Client: The target is a phage tail assembly chaperone from Microbulbifer.

Target sequence: MAKANAETTNENTQDFEVNVEGQDIQFNVTRSDYNKLVNQLGPGNKVNAFHNFLVSTVTDESKPALLKVLTDKPGSEIAIGSDIYEAYTPDLKVTVKKR

Starting minibinder sequence: SELRRALREAQAAVANPGNTNEDVLRAINDNIGAAERARARATSPRKGWLAHHILNFLWIILALVENSPDWRKGAEKAKRILKRVERLIEQLES

Predicted starting complex, target first:
């Protein structure tokens, strides 16, 4: 099962590593990359939005492994991309006190 | 609220292994409809943003079910995502 781990190693970029069937694939995701994905997702544009996001954020070193997975496993865009989307989207408990 | 009711029905649908793919898709689409109406009523950019994320997560579940001949293989991921949606709805409606 693929699982994204969020790590911040550079200014304004978060690093993710996703394991796909024993293969670690690394991504560098900026806020701009995340915002593009959020805005592109929709009822008729799920696979393409995730595909563009993954290809544009994968590290050069991991790109061949990513492309092989995407070719070999239909639907992997959704599985991998959604794991990163979950990890990047804050799961904050915010208490708002009204005045 | 309509959105909370739709969420509970979606959670029940993915928790019942006796449901067909069509049963699960119907529950998820109902939740999407409720979330779309909530987004249309959003009175602040923050509420709009929360509703948009709720929709994105529901669209992900829809895609997972639509791209599998047997939704049960993705049920644990769907349940996890719906728990995340529940927390977002709590923030939206708080």
């Amino acid at each position: 099962m693929a699982k994204a781990n969020a790590e911040t190693t550079n200014e304004n970029t978060q690093d993710f590593e996703v394991n796909v069937e024993g293969q670690d694939i690394q991504f560098n995701v900026t806020r701009s990359d995340y915002n593009k994905l959020v805005n592109q997702l929709g009822p008729g544009n799920k696979v393409n939005a995730f595909h563009n996001f993954l290809v544009s954020t994968v590290t050069d070193e991991s790109k061949p492994a990513l492309l092989k997975v995407l070719t070999d496993k239909p639907g992997s865009e959704i599985a991998i991309g959604s794991d990163i989307y979950e990890a990047y989207t804050p799961d904050l408990k915010v208490t708002v006190k009204k005045r | 609220s309509e959105l909370r009711r739709a969420l509970r029905e979606a959670q029940a649908a993915v928790a019942n292994p006796g449901n067909t793919n069509e049963d699960v898709l119907r529950a998820i689409n109902d939740n999407i409809g409720a979330a779309e109406r909530a987004r249309a009523r959003a009175t602040s950019p923050r509420k709009g943003w929360l509703a948009h994320h709720i929709l994105n997560f529901l669209w992900i579940i829809l895609a997972l079910v639509e791209n599998s001949p047997d939704w049960r293989k993705g049920a644990e991921k769907a349940k996890r995502i719906l728990k995340r949606v529940e927390r977002l709805i709590e923030q939206l409606e708080s």

Consultant: All the structures and binding outcomes here are computed predictions, not measurements.

Client: What happens on swapping the binder's lysine 77 to tyrosine?

Consultant: Predicted binding is reduced. Lys77 forms a salt bridge with target Asp83 and hydrogen bonds to Ser82 and the backbone of Ala79. With tyrosine, the binder cannot be placed reliably on the target, so the lost positive charge is only a plausible cause. The starting design remains the current lead.

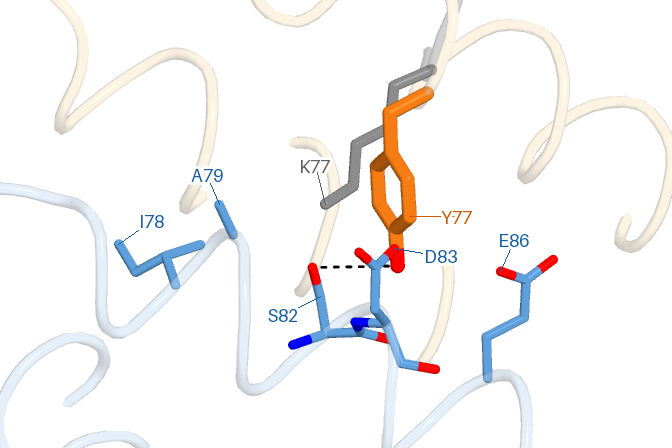
Lysine 77 to tyrosine, with the old side chain gray, the new one orange, and target residues including Ala79, Ser82 and Asp83 blue. Here and below, any dashes link polar atoms that lie close in one sampled model; the description keeps to bonds found in a majority of the models.

Client: How about asparagine 56 to alanine together with alanine 63 to glycine?

Consultant: This candidate improves predicted binding and becomes the current lead. Binder Asn56 hydrogen bonds to target Tyr85 and the Val38 backbone, and rests against Leu41 and Tyr85. Alanine keeps only the Tyr85 packing. At binder position 63, glycine merely grazes target Lys46 and Ile78, where alanine sits against them. Thinner contacts do not explain the gain, and neither swap can be credited alone.

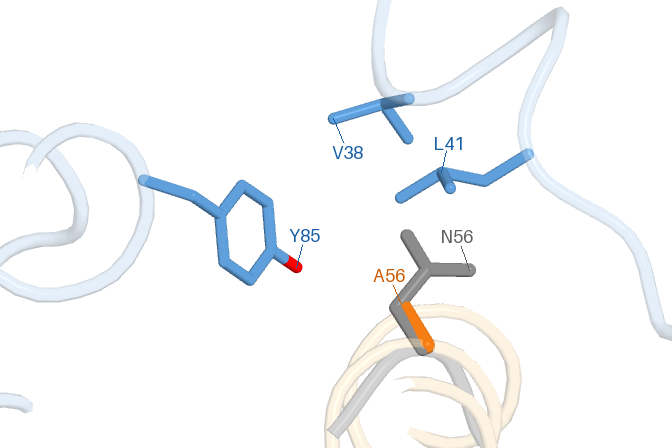
Asparagine 56 to alanine, beside target Val38, Leu41 and Tyr85.

Client: And leucine 64 to tyrosine with lysine 77 to asparagine?

Consultant: Predicted binding is greatly reduced, so both are dropped. In the current lead, Leu64 lies against target Ile78, while Lys77 engages target Ala79, Ser82 and Asp83. The candidate has no trustworthy bound arrangement. Extra bulk at 64 or the missing charge at 77 could be responsible.

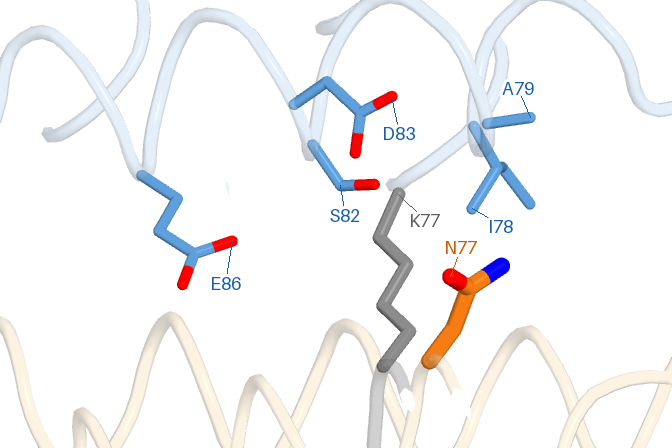
Lysine 77 to asparagine, near target Ala79, Ser82 and Asp83.

Client: What does arginine 87 to aspartate do?

Consultant: It reduces predicted binding, and arginine stays. Binder Arg87 makes a salt bridge with target Asp91, whereas aspartate finds no lasting contact and may be repelled. Elsewhere, binder His53 loses its hold on target Tyr85, and binder Arg84 its hydrogen bond to the target's Thr89 backbone, although binder Lys77 gains packing against target Ser82.

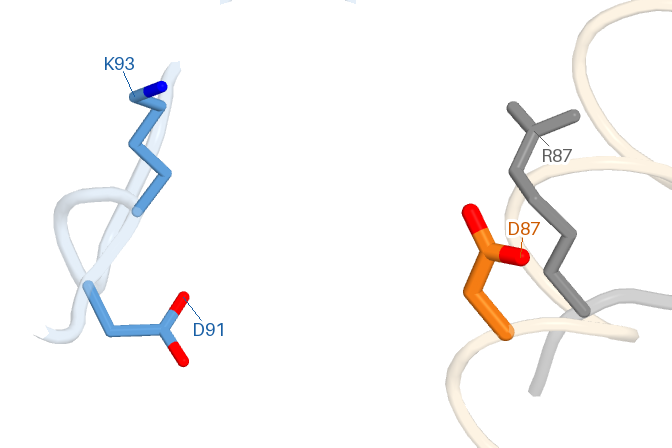
Arginine 87 to aspartate, with target Asp91 and Lys93.

Client: What about glycine 63 to aspartate?

Consultant: There is a large reduction in predicted binding, so glycine is kept. Aspartate presses against target Lys46 and Ile78, which glycine only brushes, but binder Leu64 loses its contact with Ile78. An acid near a lysine looks attractive, yet no salt bridge appears. The larger, charged side chain may be disrupting the nonpolar packing next door.

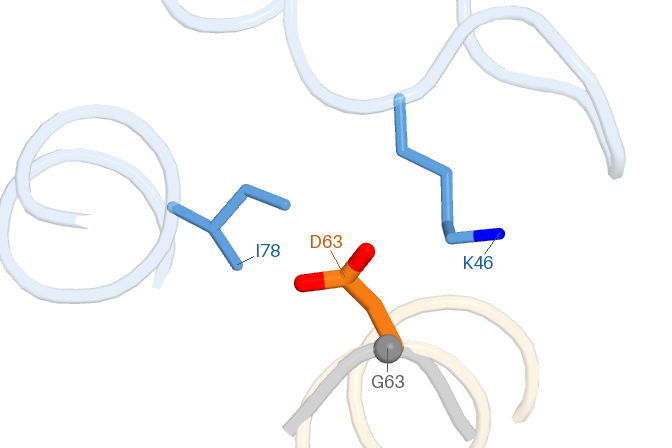
Glycine 63 to aspartate, beside target Lys46 and Ile78.

Client: How does leucine 88 to glutamate fare?

Consultant: Predicted binding is reduced, and the current lead stands. Neither side chain makes a consistent contact with the target. Binder His53 stops packing against target Tyr85, but the contacts do not reveal how a swap at 88 would cause that.

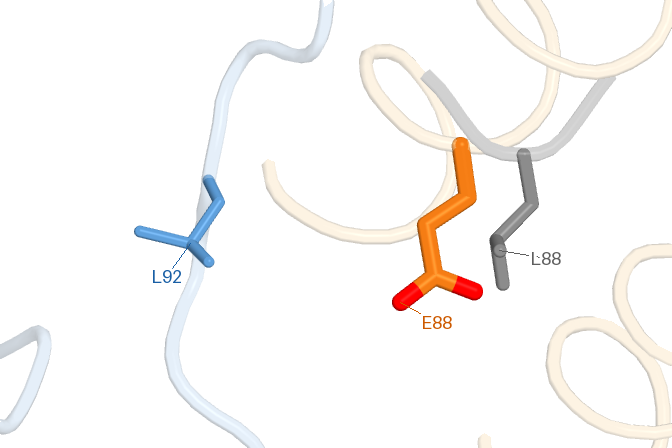
Leucine 88 to glutamate, shown with target Leu92.

Client: Suppose we combine arginine 84 to tyrosine and arginine 87 to lysine?

Consultant: The pair sharply reduces predicted binding and is set aside. Binder Arg84 hydrogen bonds to the target backbone at Glu86, Thr89 and Pro90, and binder Arg87 pairs with target Asp91. The candidate yields no dependable complex. Tyrosine cannot reproduce arginine's spread of hydrogen bond donors, which makes 84 the likelier culprit, though the swaps are not separated.

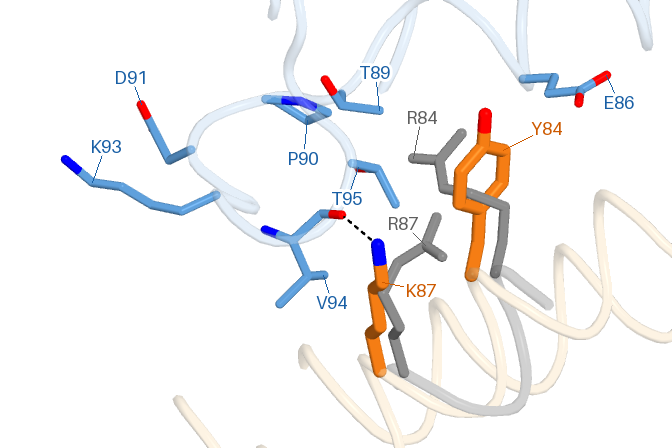
Arginine 84 to tyrosine and arginine 87 to lysine, near target Glu86, Thr89, Pro90 and Asp91.

Client: And phenylalanine 57 to leucine?

Consultant: Predicted binding is much reduced, so Phe57 stays. Its ring lies across target Tyr85, Glu86 and Thr89, while leucine reaches only Tyr85. Binder His53 also loses its hydrogen bond and packing with Tyr85, and binder His52 its bond to the target's Val38 backbone. New packing of binder Lys77 against target Ser82 apparently cannot compensate. Being hydrophobic seems insufficient here.

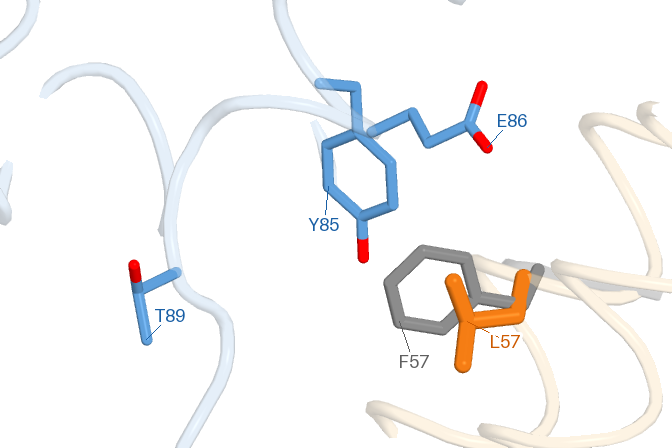
Phenylalanine 57 to leucine, with target Tyr85, Glu86 and Thr89.

Client: What comes of alanine 56 to leucine?

Consultant: Predicted binding is improved, and Leu56 joins the current lead. Alanine touches only target Tyr85, while leucine also reaches Val38 and Leu41. Those side chains form a largely nonpolar patch, and covering it more fully with a branched hydrocarbon probably accounts for the gain.

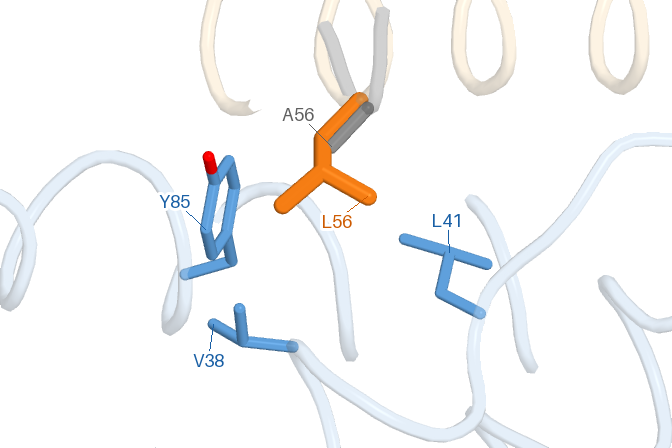
Alanine 56 to leucine, beside target Val38, Leu41 and Tyr85.

Client: How about glycine 74 to histidine?

Consultant: The swap improves predicted binding and is carried forward. Neither residue has a steady partner on the target, so the contacts offer no explanation. Position 74 lies in the binder's fourth helix, where replacing a flexible glycine might stabilize the fold, but that is conjecture.

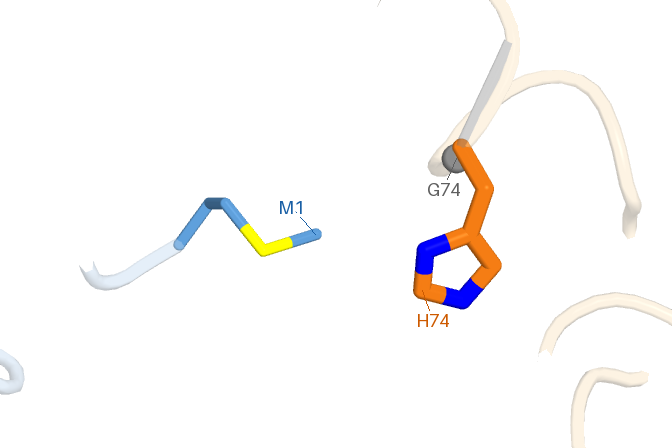
Glycine 74 to histidine, shown with target Met1.

Client: What about arginine 80 to lysine plus arginine 87 to leucine?

Consultant: Together they reduce predicted binding, so both arginines remain. Binder Arg80 bridges target Asp83 and Glu86, whereas lysine pairs only with Glu86, which binder Lys77 now also engages. Binder Arg87 just skims target Leu92 in the current lead, and leucine has no stable contact. The lost Asp83 bridge or the lower positive charge beside an acidic surface could each matter.

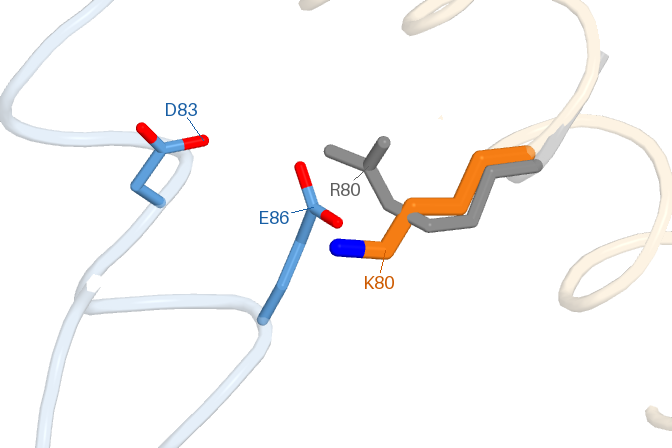
Arginine 80 to lysine, with target Asp83 and Glu86.

Client: And phenylalanine 57 to arginine?

Consultant: Predicted binding is essentially unchanged, and the current lead keeps phenylalanine. The ring rests on target Tyr85 and Glu86. Arginine packs against Tyr85, hydrogen bonds to it and forms a salt bridge with Glu86. However, binder Arg80 loses its own bridge to Glu86, and binder Arg84 its bond to that residue's backbone. The gains and losses appear to cancel.

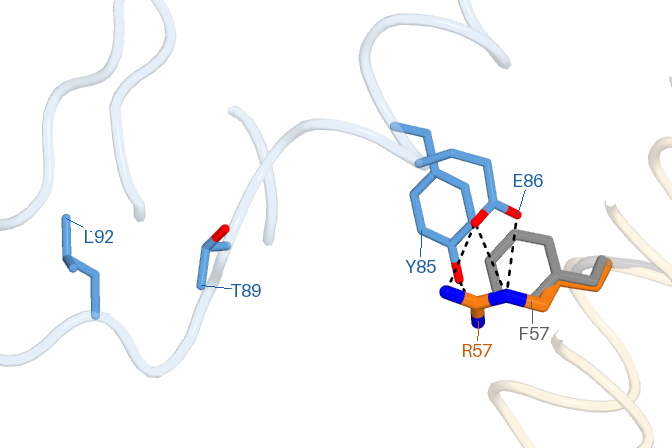
Phenylalanine 57 to arginine, near target Tyr85, Glu86, Thr89 and Leu92.

Client: What does leucine 56 to phenylalanine give?

Consultant: Strongly reduced predicted binding, so leucine is retained. Phenylalanine keeps the contacts with target Val38, Leu41 and Tyr85 and adds Leu37, but binder His53 and Ile60 both stop packing against Tyr85. The ring may be too bulky, gaining contact at its neighbors' expense.

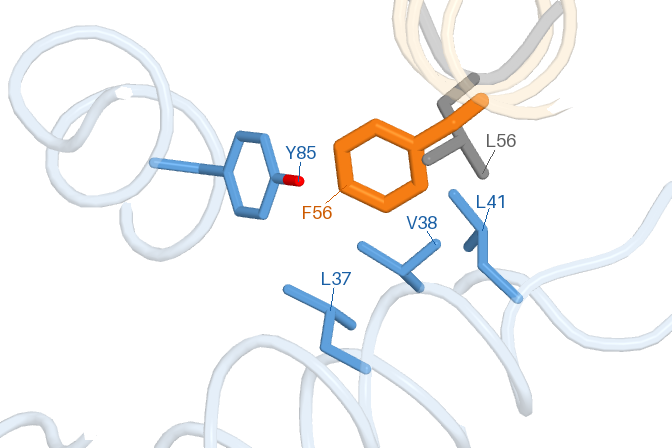
Leucine 56 to phenylalanine, among target Leu37, Val38, Leu41 and Tyr85.

Client: How do phenylalanine 57 to histidine and lysine 77 to glutamate do together?

Consultant: Predicted binding is greatly reduced, and neither is kept. Binder His57 holds on to target Tyr85 but lacks phenylalanine's contact with Glu86. Binder Glu77 still hydrogen bonds to target Ser82, but loses the Ala79 backbone bond and puts a negative charge beside Asp83, lysine's salt bridge partner. Repulsion is a likely contributor, though its share is unknown.

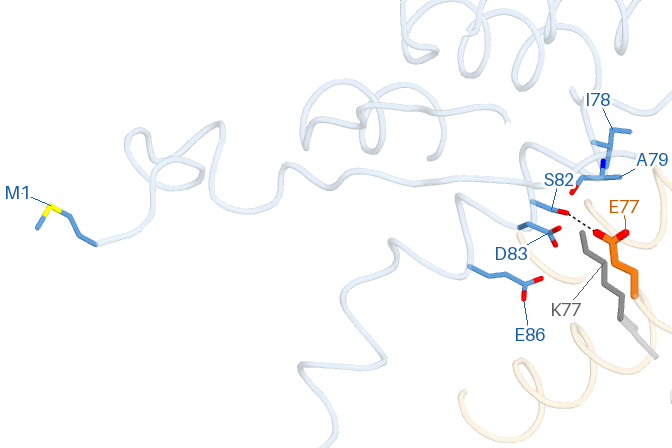
Lysine 77 to glutamate, near target Ala79, Ser82, Asp83 and Glu86.

Client: What about phenylalanine 57 to valine?

Consultant: That reduces predicted binding by a wide margin, leaving the current lead in place. Valine touches target Tyr85 but not Glu86. Binder His53 gives up its packing and hydrogen bond with Tyr85 and bonds to target Tyr34 instead. As with leucine, a shorter side chain seems unable to span this surface or support His53, whereas long arginine apparently can.

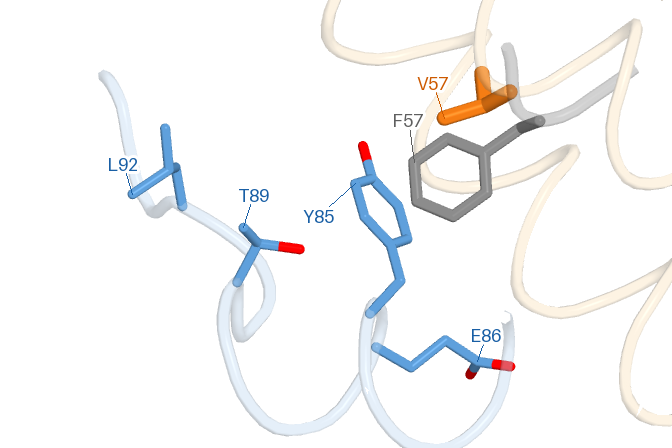
Phenylalanine 57 to valine, with target Tyr85, Glu86, Thr89 and Leu92.

Client: And leucine 56 to methionine with isoleucine 60 to glutamine?

Consultant: Predicted binding is reduced for this candidate, which is not adopted. Methionine keeps leucine's partners and adds target Leu37. Glutamine meets target Phe50, Ser82 and Tyr85, just as isoleucine does. The contacts alone do not explain the decline. Burying a polar amide among aromatic rings may be costly, as may methionine's flexibility.

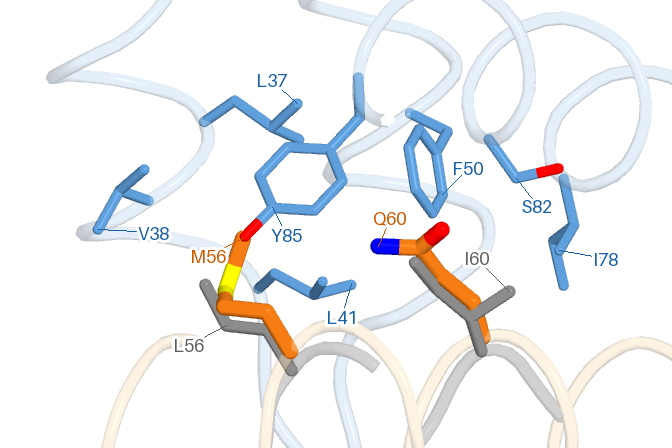
Leucine 56 to methionine and isoleucine 60 to glutamine, amid target Leu37, Val38, Leu41, Phe50, Ser82 and Tyr85.

Client: What happens with isoleucine 81 to phenylalanine?

Consultant: It improves predicted binding, making this candidate the current lead. Binder Ile81 scarcely reaches target Glu86, while phenylalanine settles against both Ser82 and Glu86. Binder Ile60 also picks up target Leu41. The larger ring probably fills spare room along the target helix, where even polar residues offer carbon atoms to pack against.

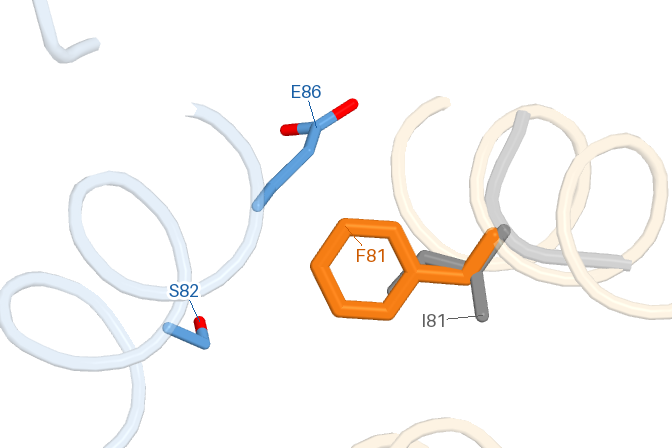
Isoleucine 81 to phenylalanine, beside target Ser82 and Glu86.

Client: How about leucine 62 to tyrosine?

Consultant: Predicted binding stays about the same, so leucine remains. Binder Leu62 has only a glancing contact with target Lys46, and tyrosine has none that persists. Binder Ile60 loses target Leu41 at little apparent cost. Position 62 seems peripheral.

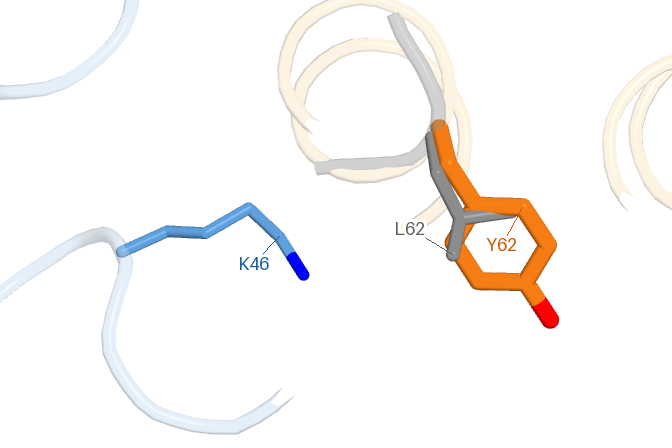
Leucine 62 to tyrosine, shown with target Lys46.

Client: Which design ranks best overall?

Consultant: The current lead, whose predicted binding is greatly improved over the start and whose interface is modeled with confidence. Its net swaps are asparagine 56 to leucine, alanine 63 to glycine, glycine 74 to histidine and isoleucine 81 to phenylalanine.

Final sequence: SELRRALREAQAAVANPGNTNEDVLRAINDNIGAAERARARATSPRKGWLAHHILLFLWIILGLVENSPDWRKHAEKAKRFLKRVERLIEQLES

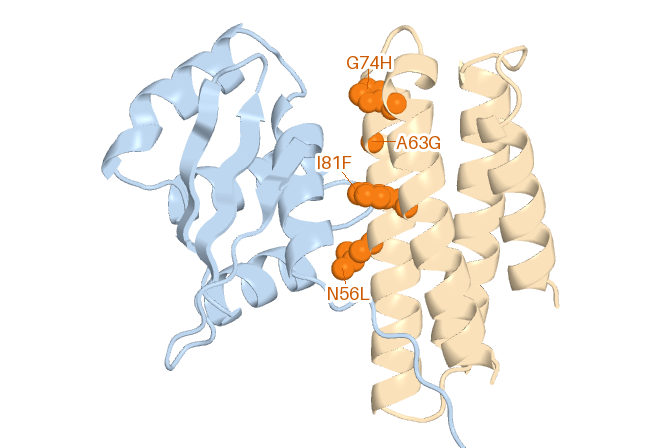
The whole final complex, with the target pale blue, the binder pale orange and side chains that differ from the start as orange spheres.

Client: So what does this target want from a binder?

Consultant: The predictions favor snug packing from the binder's third helix around target Tyr85. Position 56 suits a medium nonpolar side chain, with leucine covering target Val38 and Leu41. Position 57 appears to need reach, from phenylalanine or arginine. Binder His53 and Ile60 also meet Tyr85, while Trp59 covers the target loop from Leu41 to Pro43 and Leu64 covers target Ile78. Position 63 seems best kept small.

On the fourth helix, they favor phenylalanine at 81 and positive side chains, namely Lys77, Arg80, Arg84 and Arg87, facing the target's acidic Asp83, Glu86 and Asp91. The evidence for 80 and 84 comes from contacts and paired swaps only. Histidine at 74 and leucine at 88 are preferred for reasons the contacts leave unclear.

They argue against acidic residues at binder positions 63, 87, 88 and probably 77, tyrosine at 77, phenylalanine at 56, and leucine or valine at 57. An added contact tends not to help predicted binding when it costs neighboring residues theirs.